Working through mutants of a three-helix binder for the Ap4A hydrolase

The target is bis(5'-nucleosyl)-tetraphosphatase [asymmetrical], an enzyme that cleaves the signalling nucleotide Ap4A. The sequence used here may be one domain of it.

Target sequence: MLRKKTIGLIIFKKQGPAIRYLLLHHGGDYWNFPKGRPEAGEAERETALRELREETGIGEVKVIDGFLDGYDYDFDTKIENGEKQQINKTAIFFLGEVGETAVEVSHEHLDFGWFDYETALKRLFYQNGRDLLKRVHKFIVAGQEIVL

The binding site mixes three kinds of surface. Positive charge comes from K4, R37, K78, K84, K89 and their neighbours. Aromatic rings come from Y30, Y73, F75, F125 and Y126. A stretch around H26, G27, G28 and D29 offers small residues and exposed backbone. The binder is a 64-residue minibinder whose helices 1, 2 and 3 all reach the target.

Starting design: QDFSEDVIEDMYAFAQQRYGEEQIPQEVIDRLVDEAKEEAQEIGGTPIELMNIFHELIKAYLAQ

A model of the two together, with the target as the first chain:
Amino acid sequence: MLRKKTIGLIIFKKQGPAIRYLLLHHGGDYWNFPKGRPEAGEAERETALRELREETGIGEVKVIDGFLDGYDYDFDTKIENGEKQQINKTAIFFLGEVGETAVEVSHEHLDFGWFDYETALKRLFYQNGRDLLKRVHKFIVAGQEIVL
Amino acid sequence: QDFSEDVIEDMYAFAQQRYGEEQIPQEVIDRLVDEAKEEAQEIGGTPIELMNIFHELIKAYLAQ
Repeated sequence: MLRKKTIGLIIFKKQGPAIRYLLLHHGGDYWNFPKGRPEAGEAERETALRELREETGIGEVKVIDGFLDGYDYDFDTKIENGEKQQINKTAIFFLGEVGETAVEVSHEHLDFGWFDYETALKRLFYQNGRDLLKRVHKFIVAGQEIVL
Repeated sequence: QDFSEDVIEDMYAFAQQRYGEEQIPQEVIDRLVDEAKEEAQEIGGTPIELMNIFHELIKAYLAQ
């Protein structure tokens, strides 16, 4: 079992009473949050902020204290010698709020969208990702002291 | 050859979590990943194009 780690940011913005979430398109029906692998010597928060900037051009984000959450999953690959490699990947996410900002994704590799909660749930193909978004949404709404 | 480990790992993870062994056996996933990589390389495609090709190959397999 090879263990790998990715670190990202779940990004939201407020548009009046609405909460919008940033998802990146990886092709097909695969949408996910911004994330990537740590580089040597990076703290987890540094990795999340660097990956966000690289994938979206976003450099100004309010990282929300008190939220750090994630999930793990297993899958099998075939390596170049034809042998199977089992991987456990852990994905952890900080939570970040942005204001009015332009998203400048790498046009060579990614597309993006801002989705309301229900649409973002439908876009996320991993159940673990959907469950994470549910926890994120509850966290944000509780912090606003808004009647659901 | 130009696609990162992360992109390839995402293809495997996507197929296995979305469909599972019952719908797409692992040896088929392995073959479709290789086929998608070859096809994408022939057109000089991006990671998005690679994933789109892979998704179309999966749909074609499941339609049989």

Every structure here is modelled, and whether a mutation helps or hurts binding is a computed prediction that no experiment has checked. Each mutant is made from the best design so far, and its mutations are kept only if it is predicted to bind better.

1. On helix 1, binder E5 forms salt bridges with target K4 and R37. Binder E9 does the same, adds K89, and also lies against K4, F75 and I87. Mutate E to R at position 5 and E to P at position 9: does predicted binding go up, down, or stay flat? Down, by a large margin. The model no longer places the binder confidently, so there are no new contacts to interpret. A likely reason is that two negative charges facing a positive patch are gone, one of them replaced by a positive charge. The starting design remains the best so far.

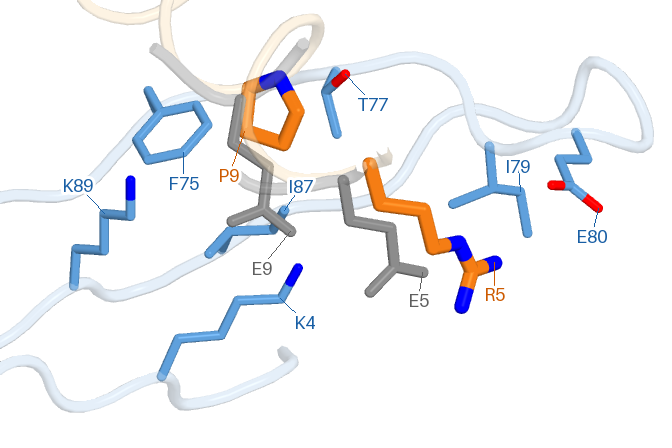
Close-up of E to P at position 9 and E to R at position 5, with the old side chains gray, the new ones orange and target residues including K4, F75, I87 and K89 blue. Only one of the repeated predictions is pictured each time, with dashes for its possible hydrogen bonds; the text goes by what most predictions agree on, which may be fewer bonds.

2. Now E becomes L at position 9, where the glutamate bridges target K4, R37 and K89, and Y becomes N at position 12, where the tyrosine covers target F75, D76 and T77. Does this pair impair binding? Yes, severely, according to the prediction. L9 still rests on K4, F75 and I87, but it cannot form salt bridges. N12 keeps F75 and hydrogen-bonds to T77. Binder D10 gains a bridge to K89, which evidently does not compensate. The loss of charge at 9 and of an aromatic ring at 12 may both contribute. Neither mutation is kept.

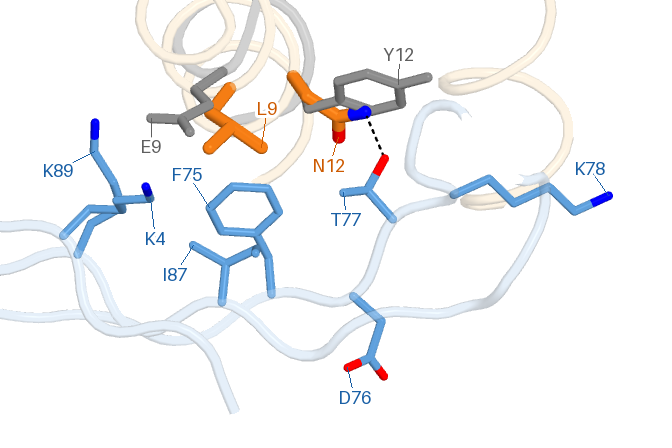
Close-up of E to L at position 9 and Y to N at position 12, with target residues including K4, F75, D76, T77 and K89.

3. Suppose the charge at position 9 stays but the side chain shortens, E to D, while D becomes Y at position 10, where the aspartate sits against target Y30. In a panel of designs, does this mutant stick better to the target? No, it is predicted to be much worse. D9 keeps its bridges to K4 and K89 but loses the one to R37 and the contact with I87. Y10 touches Y30 and Y126, while binder F14 loses D29 and Y30. The shorter acid may reach less of the site, though the new tyrosine could equally be to blame. The best design so far is unchanged.

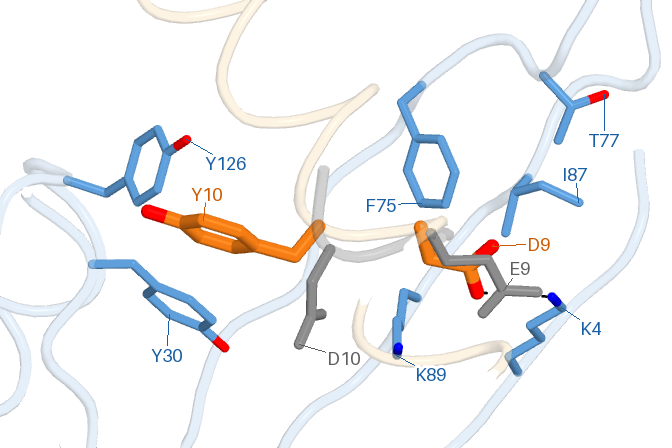
Close-up of E to D at position 9 and D to Y at position 10, with target residues including K4, Y30, F75, K89 and Y126.

4. Next, E to I at position 9 removes the glutamate that bridges K4, R37 and K89, and M to L at position 51, on helix 3, replaces a methionine lying on target H26, G27 and Y30. Up, down, or flat? Down, with a large predicted loss. The modelled complex is again too uncertain for its contacts to be read. Isoleucine carries no charge to answer the lysines and arginine, which may explain the drop, but the part played by M51L cannot be separated. Both mutations are dropped.

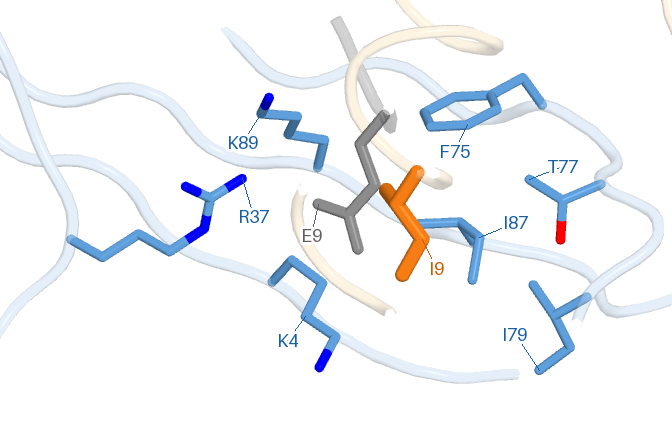
Close-up of E to I at position 9, with target residues including K4, R37, F75, I87 and K89.

5. Consider the edges of the interface. Binder R18 has no steady contact with the target, and binder P47 rests on target H109. Does mutating R to A at position 18 and P to S at position 47 impair binding? No; predicted binding is left about where it was. A18 now meets F125, and S47 makes only slight contact with H26 and H109. Binder I48 gains H26, while F14 and M51 lose Y30 and Q17 loses Y73. These small exchanges may simply balance. Without a gain, the mutant does not replace the best design so far.

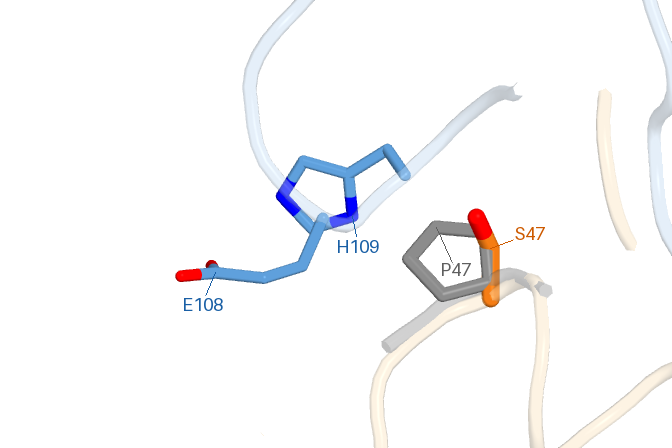
Close-up of P to S at position 47, with target residues E108 and H109.

6. Here E becomes M at position 9, again giving up bridges to target K4, R37 and K89, and N becomes T at position 52, where the asparagine touches target G27 and hydrogen-bonds to the backbone of G28. Does this make the binder stick better? No, it is predicted to bind worse. M9 still covers K4 and F75, and T52 keeps the hydrogen bond to G28's backbone but not the contact with G27. Binder D10 picks up K89. A neutral side chain at 9 leaves positive charges less well answered, a plausible cause. Neither mutation is carried forward.

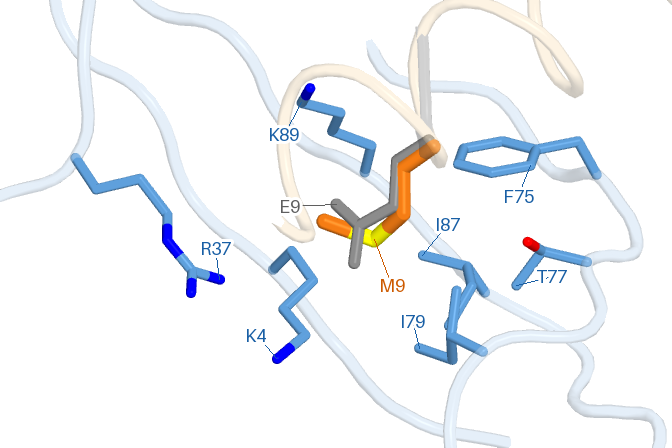
Close-up of E to M at position 9, with target residues including K4, R37, F75, I87 and K89.

7. Binder Y12 lies across target F75, D76 and T77, and binder D30, on helix 2, sits against target K78. With Y to R at position 12 and D to L at position 30, is the predicted change up, down, or flat? Down, and by a lot. R12 has only faint contact with F75 and D76, while L30 reaches T77 and K78. Binder D6 trades its bridge to R37 for one to K35, with hydrogen bonds to T6 and, from its own backbone, to K89. Losing the aromatic ring beside F75 is a likely factor, though D30L is not tested alone. The best design so far stands.

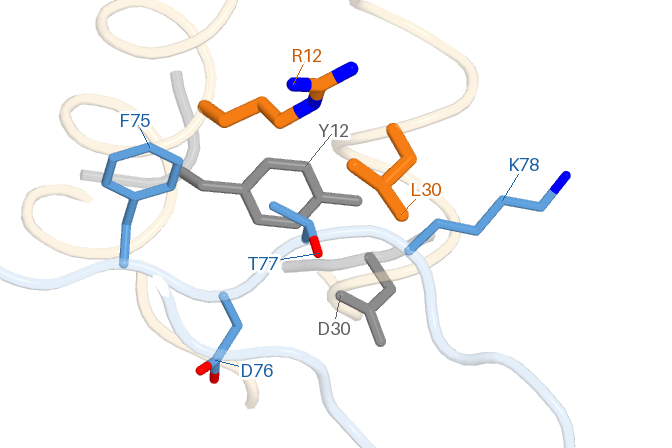
Close-up of Y to R at position 12 and D to L at position 30, with target residues F75, D76, T77 and K78.

8. Reverse the charge at position 9, E to R, where the glutamate bridges target K4, R37 and K89, and mutate P to V at position 47, where the proline touches target H109. Is binding impaired? Yes, heavily, by prediction. No reliable placement of the binder emerges, so the new contacts are unknown. An arginine facing lysines and another arginine should be repelled, which is the simplest explanation. Both mutations are discarded.

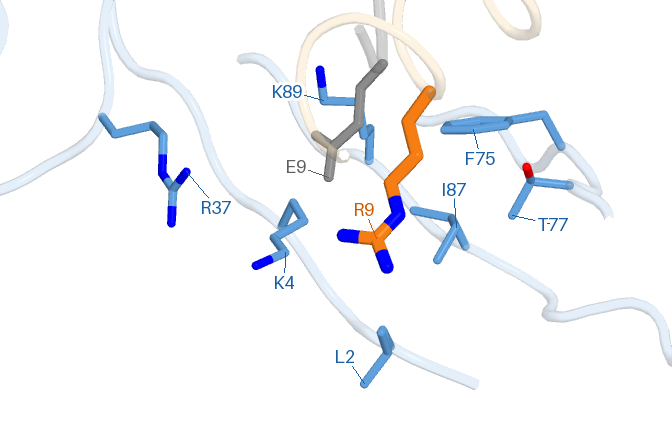
Close-up of E to R at position 9, with target residues including K4, R37, F75, I87 and K89.

9. What about bulk? E becomes W at position 9, replacing the glutamate that bridges K4, R37 and K89, and M becomes I at position 51, replacing the methionine on H26, G27 and Y30. Does this mutant hold the target better? No, it is predicted to hold it less well. W9 spreads over L2, K4, F75, T77 and I87, yet binder E5 loses its bridge to K4. I51 keeps H26 and G27 but not Y30. Greater nonpolar contact apparently does not make up for the missing charge, though M51I may also matter. The best design so far is still the starting one.

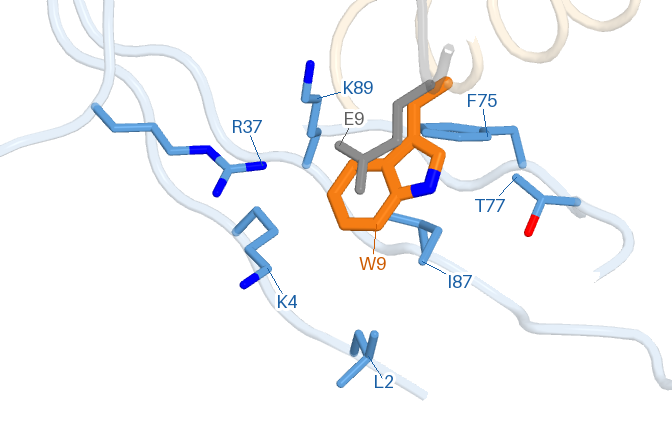
Close-up of E to W at position 9, with target residues including L2, K4, F75, T77 and I87.

10. Move to helix 2, where binder Q26 only grazes target D76 and K84, and E27 has no steady contact. Mutate Q to L at position 26 and E to D at position 27: up, down, or flat? Up, by prediction. L26 now settles against D76, K78 and K84, and D27 comes lightly against K78. Binder A13 loses Y73 and D34 loses its bridge to K78. Leucine can cover the nonpolar stretches of the lysine side chains, a reasonable source of the gain, though the pair is scored together. Both mutations are kept, and this mutant becomes the best design so far.

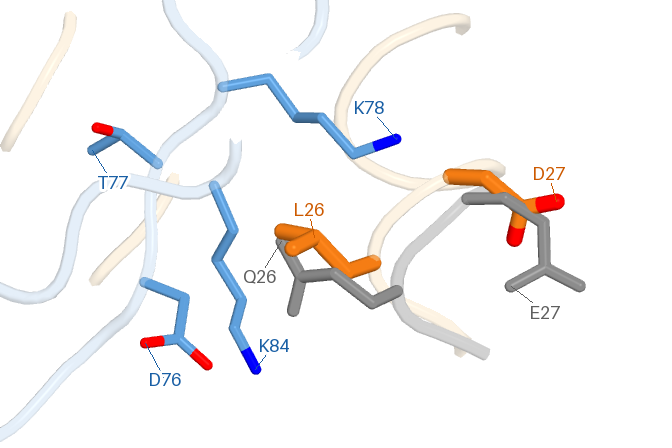
Close-up of Q to L at position 26 and E to D at position 27, with target residues D76, T77, K78 and K84.

11. In this new background, E to R at position 9 again replaces the bridges to K4, R37 and K89, now together with A to L at position 13, where the alanine touches target F75. Does the pair impair binding? Yes, with a large predicted loss. L13 reaches Y73 as well as F75, but R9 lies close to the like charges of K4 and R37, and binder E5 loses its bridge to K4. Repulsion around position 9 probably outweighs whatever the leucine adds. The best design so far keeps E9 and A13.

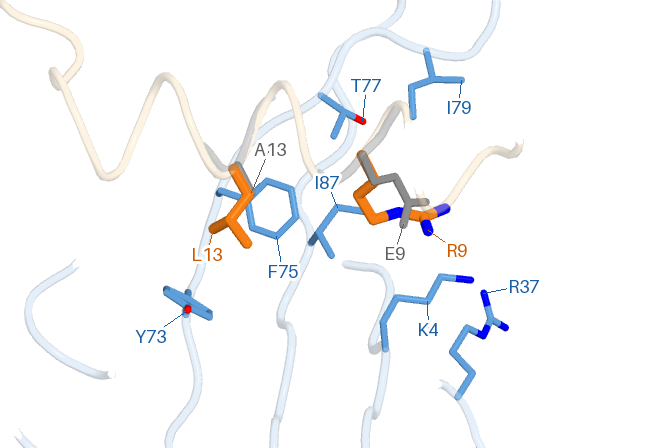
Close-up of E to R at position 9 and A to L at position 13, with target residues including K4, R37, Y73 and F75.

12. Binder Y12 now covers target F75 and T77, and N52 touches G27 and hydrogen-bonds to the backbone of G28. If Y becomes V at position 12 and N becomes A at position 52, does the binder stick better? No, the prediction is much worse. V12 keeps only F75, and A52 has just a slight contact with H26. Binder D6 again swaps R37 for K35. Valine is smaller and has no aromatic ring, and alanine cannot make the side-chain hydrogen bond, so both changes could hurt. Neither is kept.

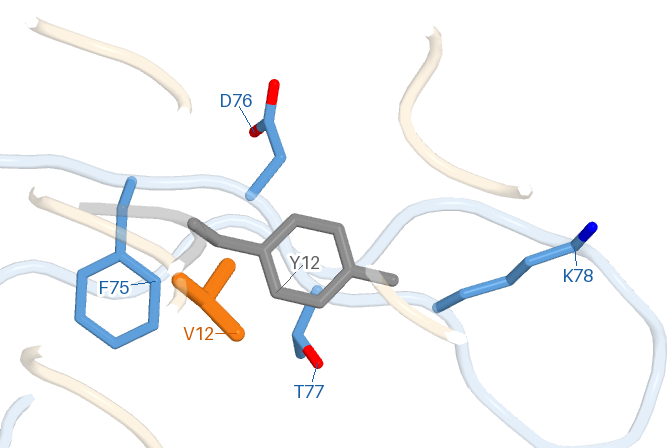
Close-up of Y to V at position 12, with target residues F75, D76, T77 and K78.

13. Binder F14 touches target D29, Y30 and F125, and L26 covers D76, K78 and K84. Mutate F to L at position 14 and L to R at position 26: up, down, or flat? Roughly flat, by prediction. L14 contacts Y30, F125 and Y126, while R26 only brushes D76. Binder D34 regains its bridge to K78 and A13 regains Y73, but M51 loses Y30. A gain at one position may be hiding a loss at the other; this pair cannot say. The best design so far keeps F14 and L26.

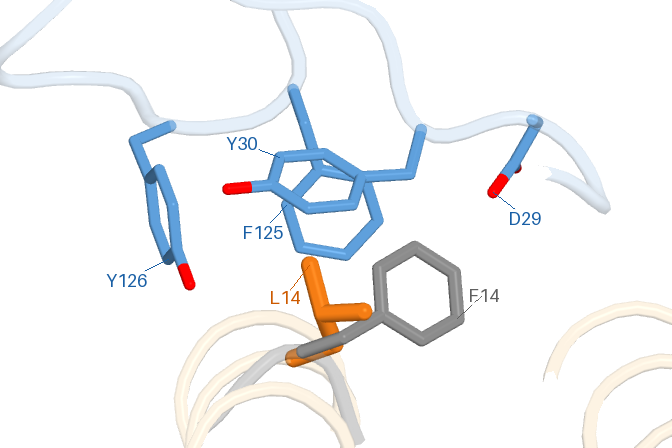
Close-up of F to L at position 14, with target residues D29, Y30, F125 and Y126.

14. Binder Q16 lies on target F75 and D76 and hydrogen-bonds to the backbone of D76, while E49 has no steady contact. Does mutating Q to E at position 16 and E to K at position 49 impair binding? Yes, binding is predicted to be weaker. E16 keeps all of those contacts, but its negative charge now sits close to that of D76, and K49 still touches nothing steadily. Like-charge repulsion at 16 is the likeliest cause. The mutant is set aside.

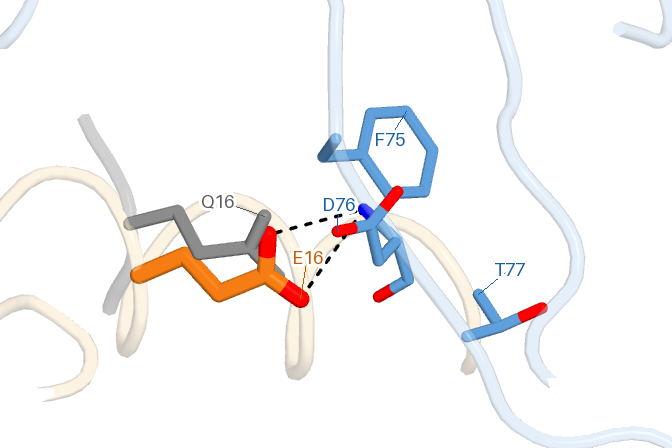
Close-up of Q to E at position 16, with target residues F75, D76 and T77.

15. Two trims follow: A to S at position 13, where the alanine touches target F75, and I to A at position 48, where the isoleucine meets target H26, H109 and L110. Does this mutant stick better? No, predicted binding stays about the same. S13 still touches F75, and A48 keeps H109 and L110 but not H26. Binder T46 and P47 gain H107, P47 also gains E108, and F14 loses D29. The new contacts nearby may offset the smaller side chain at 48. The best design so far is unchanged.

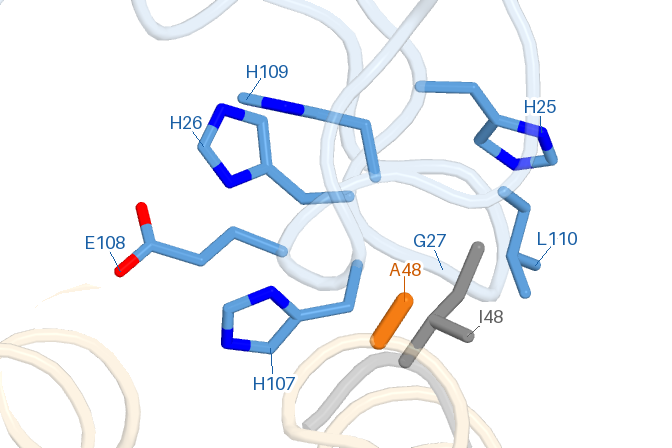
Close-up of I to A at position 48, with target residues including H26, H107, H109 and L110.

16. Now F becomes Q at position 14, where the phenylalanine touches D29, Y30 and F125, and Q becomes M at position 16, where the glutamine contacts F75 and D76 and hydrogen-bonds to D76's backbone. Up, down, or flat? Down, the prediction says. Q14 still reaches Y30 and F125, and M16 still lies on F75 and D76, but its hydrogen bond is gone. A polar side chain among aromatic rings and a lost hydrogen bond are both plausible causes. F14 and Q16 stay.

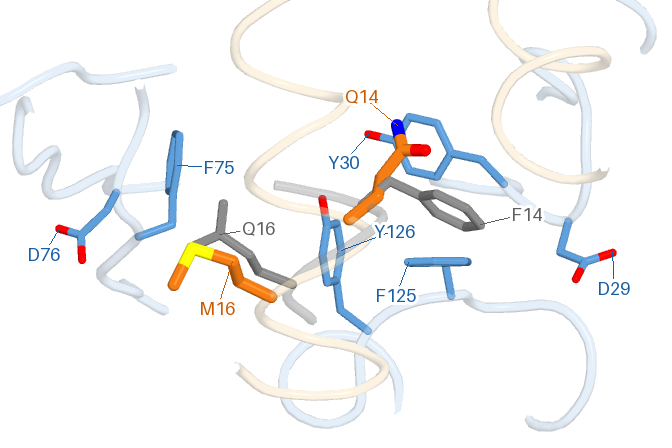
Close-up of F to Q at position 14 and Q to M at position 16, with target residues including Y30, F75, D76 and F125.

17. Take L back to Q at position 26, giving up the cover over D76, K78 and K84, and mutate H to S at position 55, where the histidine touches target G28 and D29. Is binding impaired? Yes, it is predicted to be worse. Q26 hydrogen-bonds to the backbone of D76 but no longer covers the lysines, and S55 has only a weak contact with G28. Less nonpolar cover at 26 and a smaller side chain at 55 may each contribute. Both mutations are rejected.

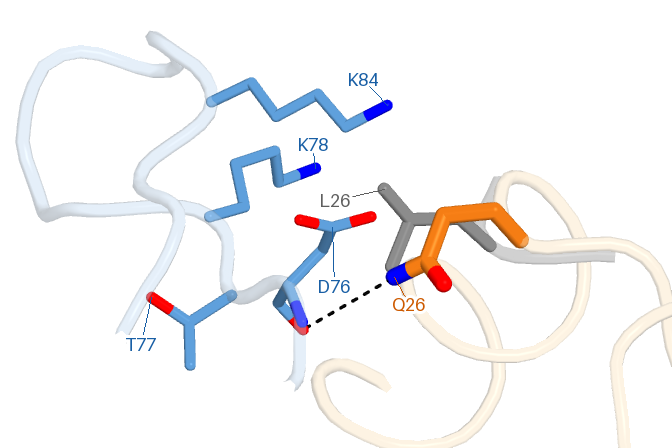
Close-up of L to Q at position 26, with target residues D76, T77, K78 and K84.

18. F to L at position 14 returns, replacing the phenylalanine on D29, Y30 and F125, this time with D to S at position 30, where the aspartate sits against K78. Does this mutant grip the target better? Yes, binding is predicted to improve. L14 meets Y30, F125 and Y126, and S30 still touches K78. Binder D6 gains a bridge to K89 and E9 gains contact with it, while M51 loses Y30. Leucine suits this aromatic pocket, a likely contributor, but the share due to D30S is unknown. Both mutations are kept.

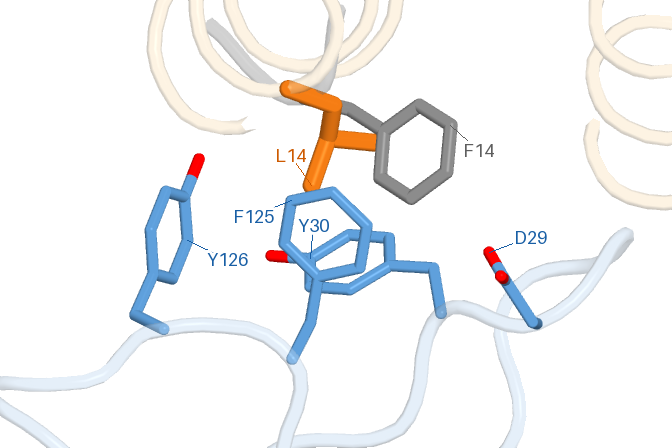
Close-up of F to L at position 14, with target residues D29, Y30, F125 and Y126.

This last mutant is the overall best. It differs from the starting design by F to L at position 14, Q to L at 26, E to D at 27 and D to S at 30, and it is predicted to bind far better.

Final design: QDFSEDVIEDMYALAQQRYGEEQIPLDVISRLVDEAKEEAQEIGGTPIELMNIFHELIKAYLAQ

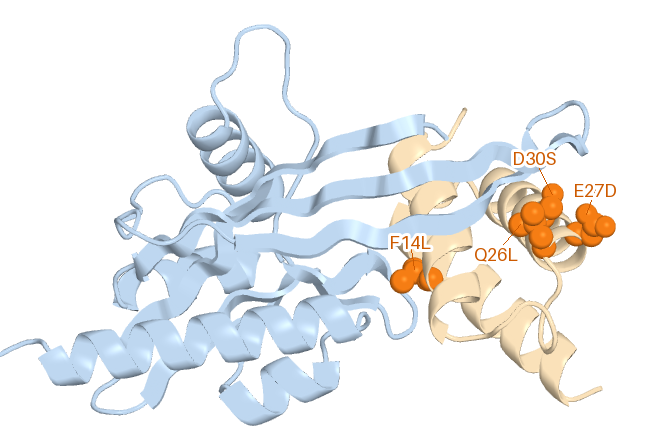
The whole final complex, with the target pale blue, the binder pale orange and the side chains that differ from the start shown as orange spheres.

What, then, does this target want from a binder? The predictions favor glutamate at position 9, facing K4, R37 and K89. Every replacement tried there scores worse, whether nonpolar, positive or the shorter aspartate, although each comes with a second mutation. E5 and D6 add negative charge to the same patch in the final model. Position 12 favors tyrosine against F75 and T77: asparagine, arginine and valine all accompany large predicted losses. Position 16 favors a neutral side chain that can hydrogen-bond to the backbone of D76, as glutamine does.

Position 26 favors leucine over the K78 and K84 side chains, and position 14 appears to favor leucine among Y30, F125 and Y126, though neither is tested alone. On helix 3, M51, N52 and H55 line the stretch from H26 to D29, but their mutants always carry another change, so their individual weight stays open. Positions 13, 18, 47 and 48 seem to tolerate small side chains. Above all, the predictions advise against positive charge at position 9, negative charge at position 16, and trading the charge at 9 for greasy bulk.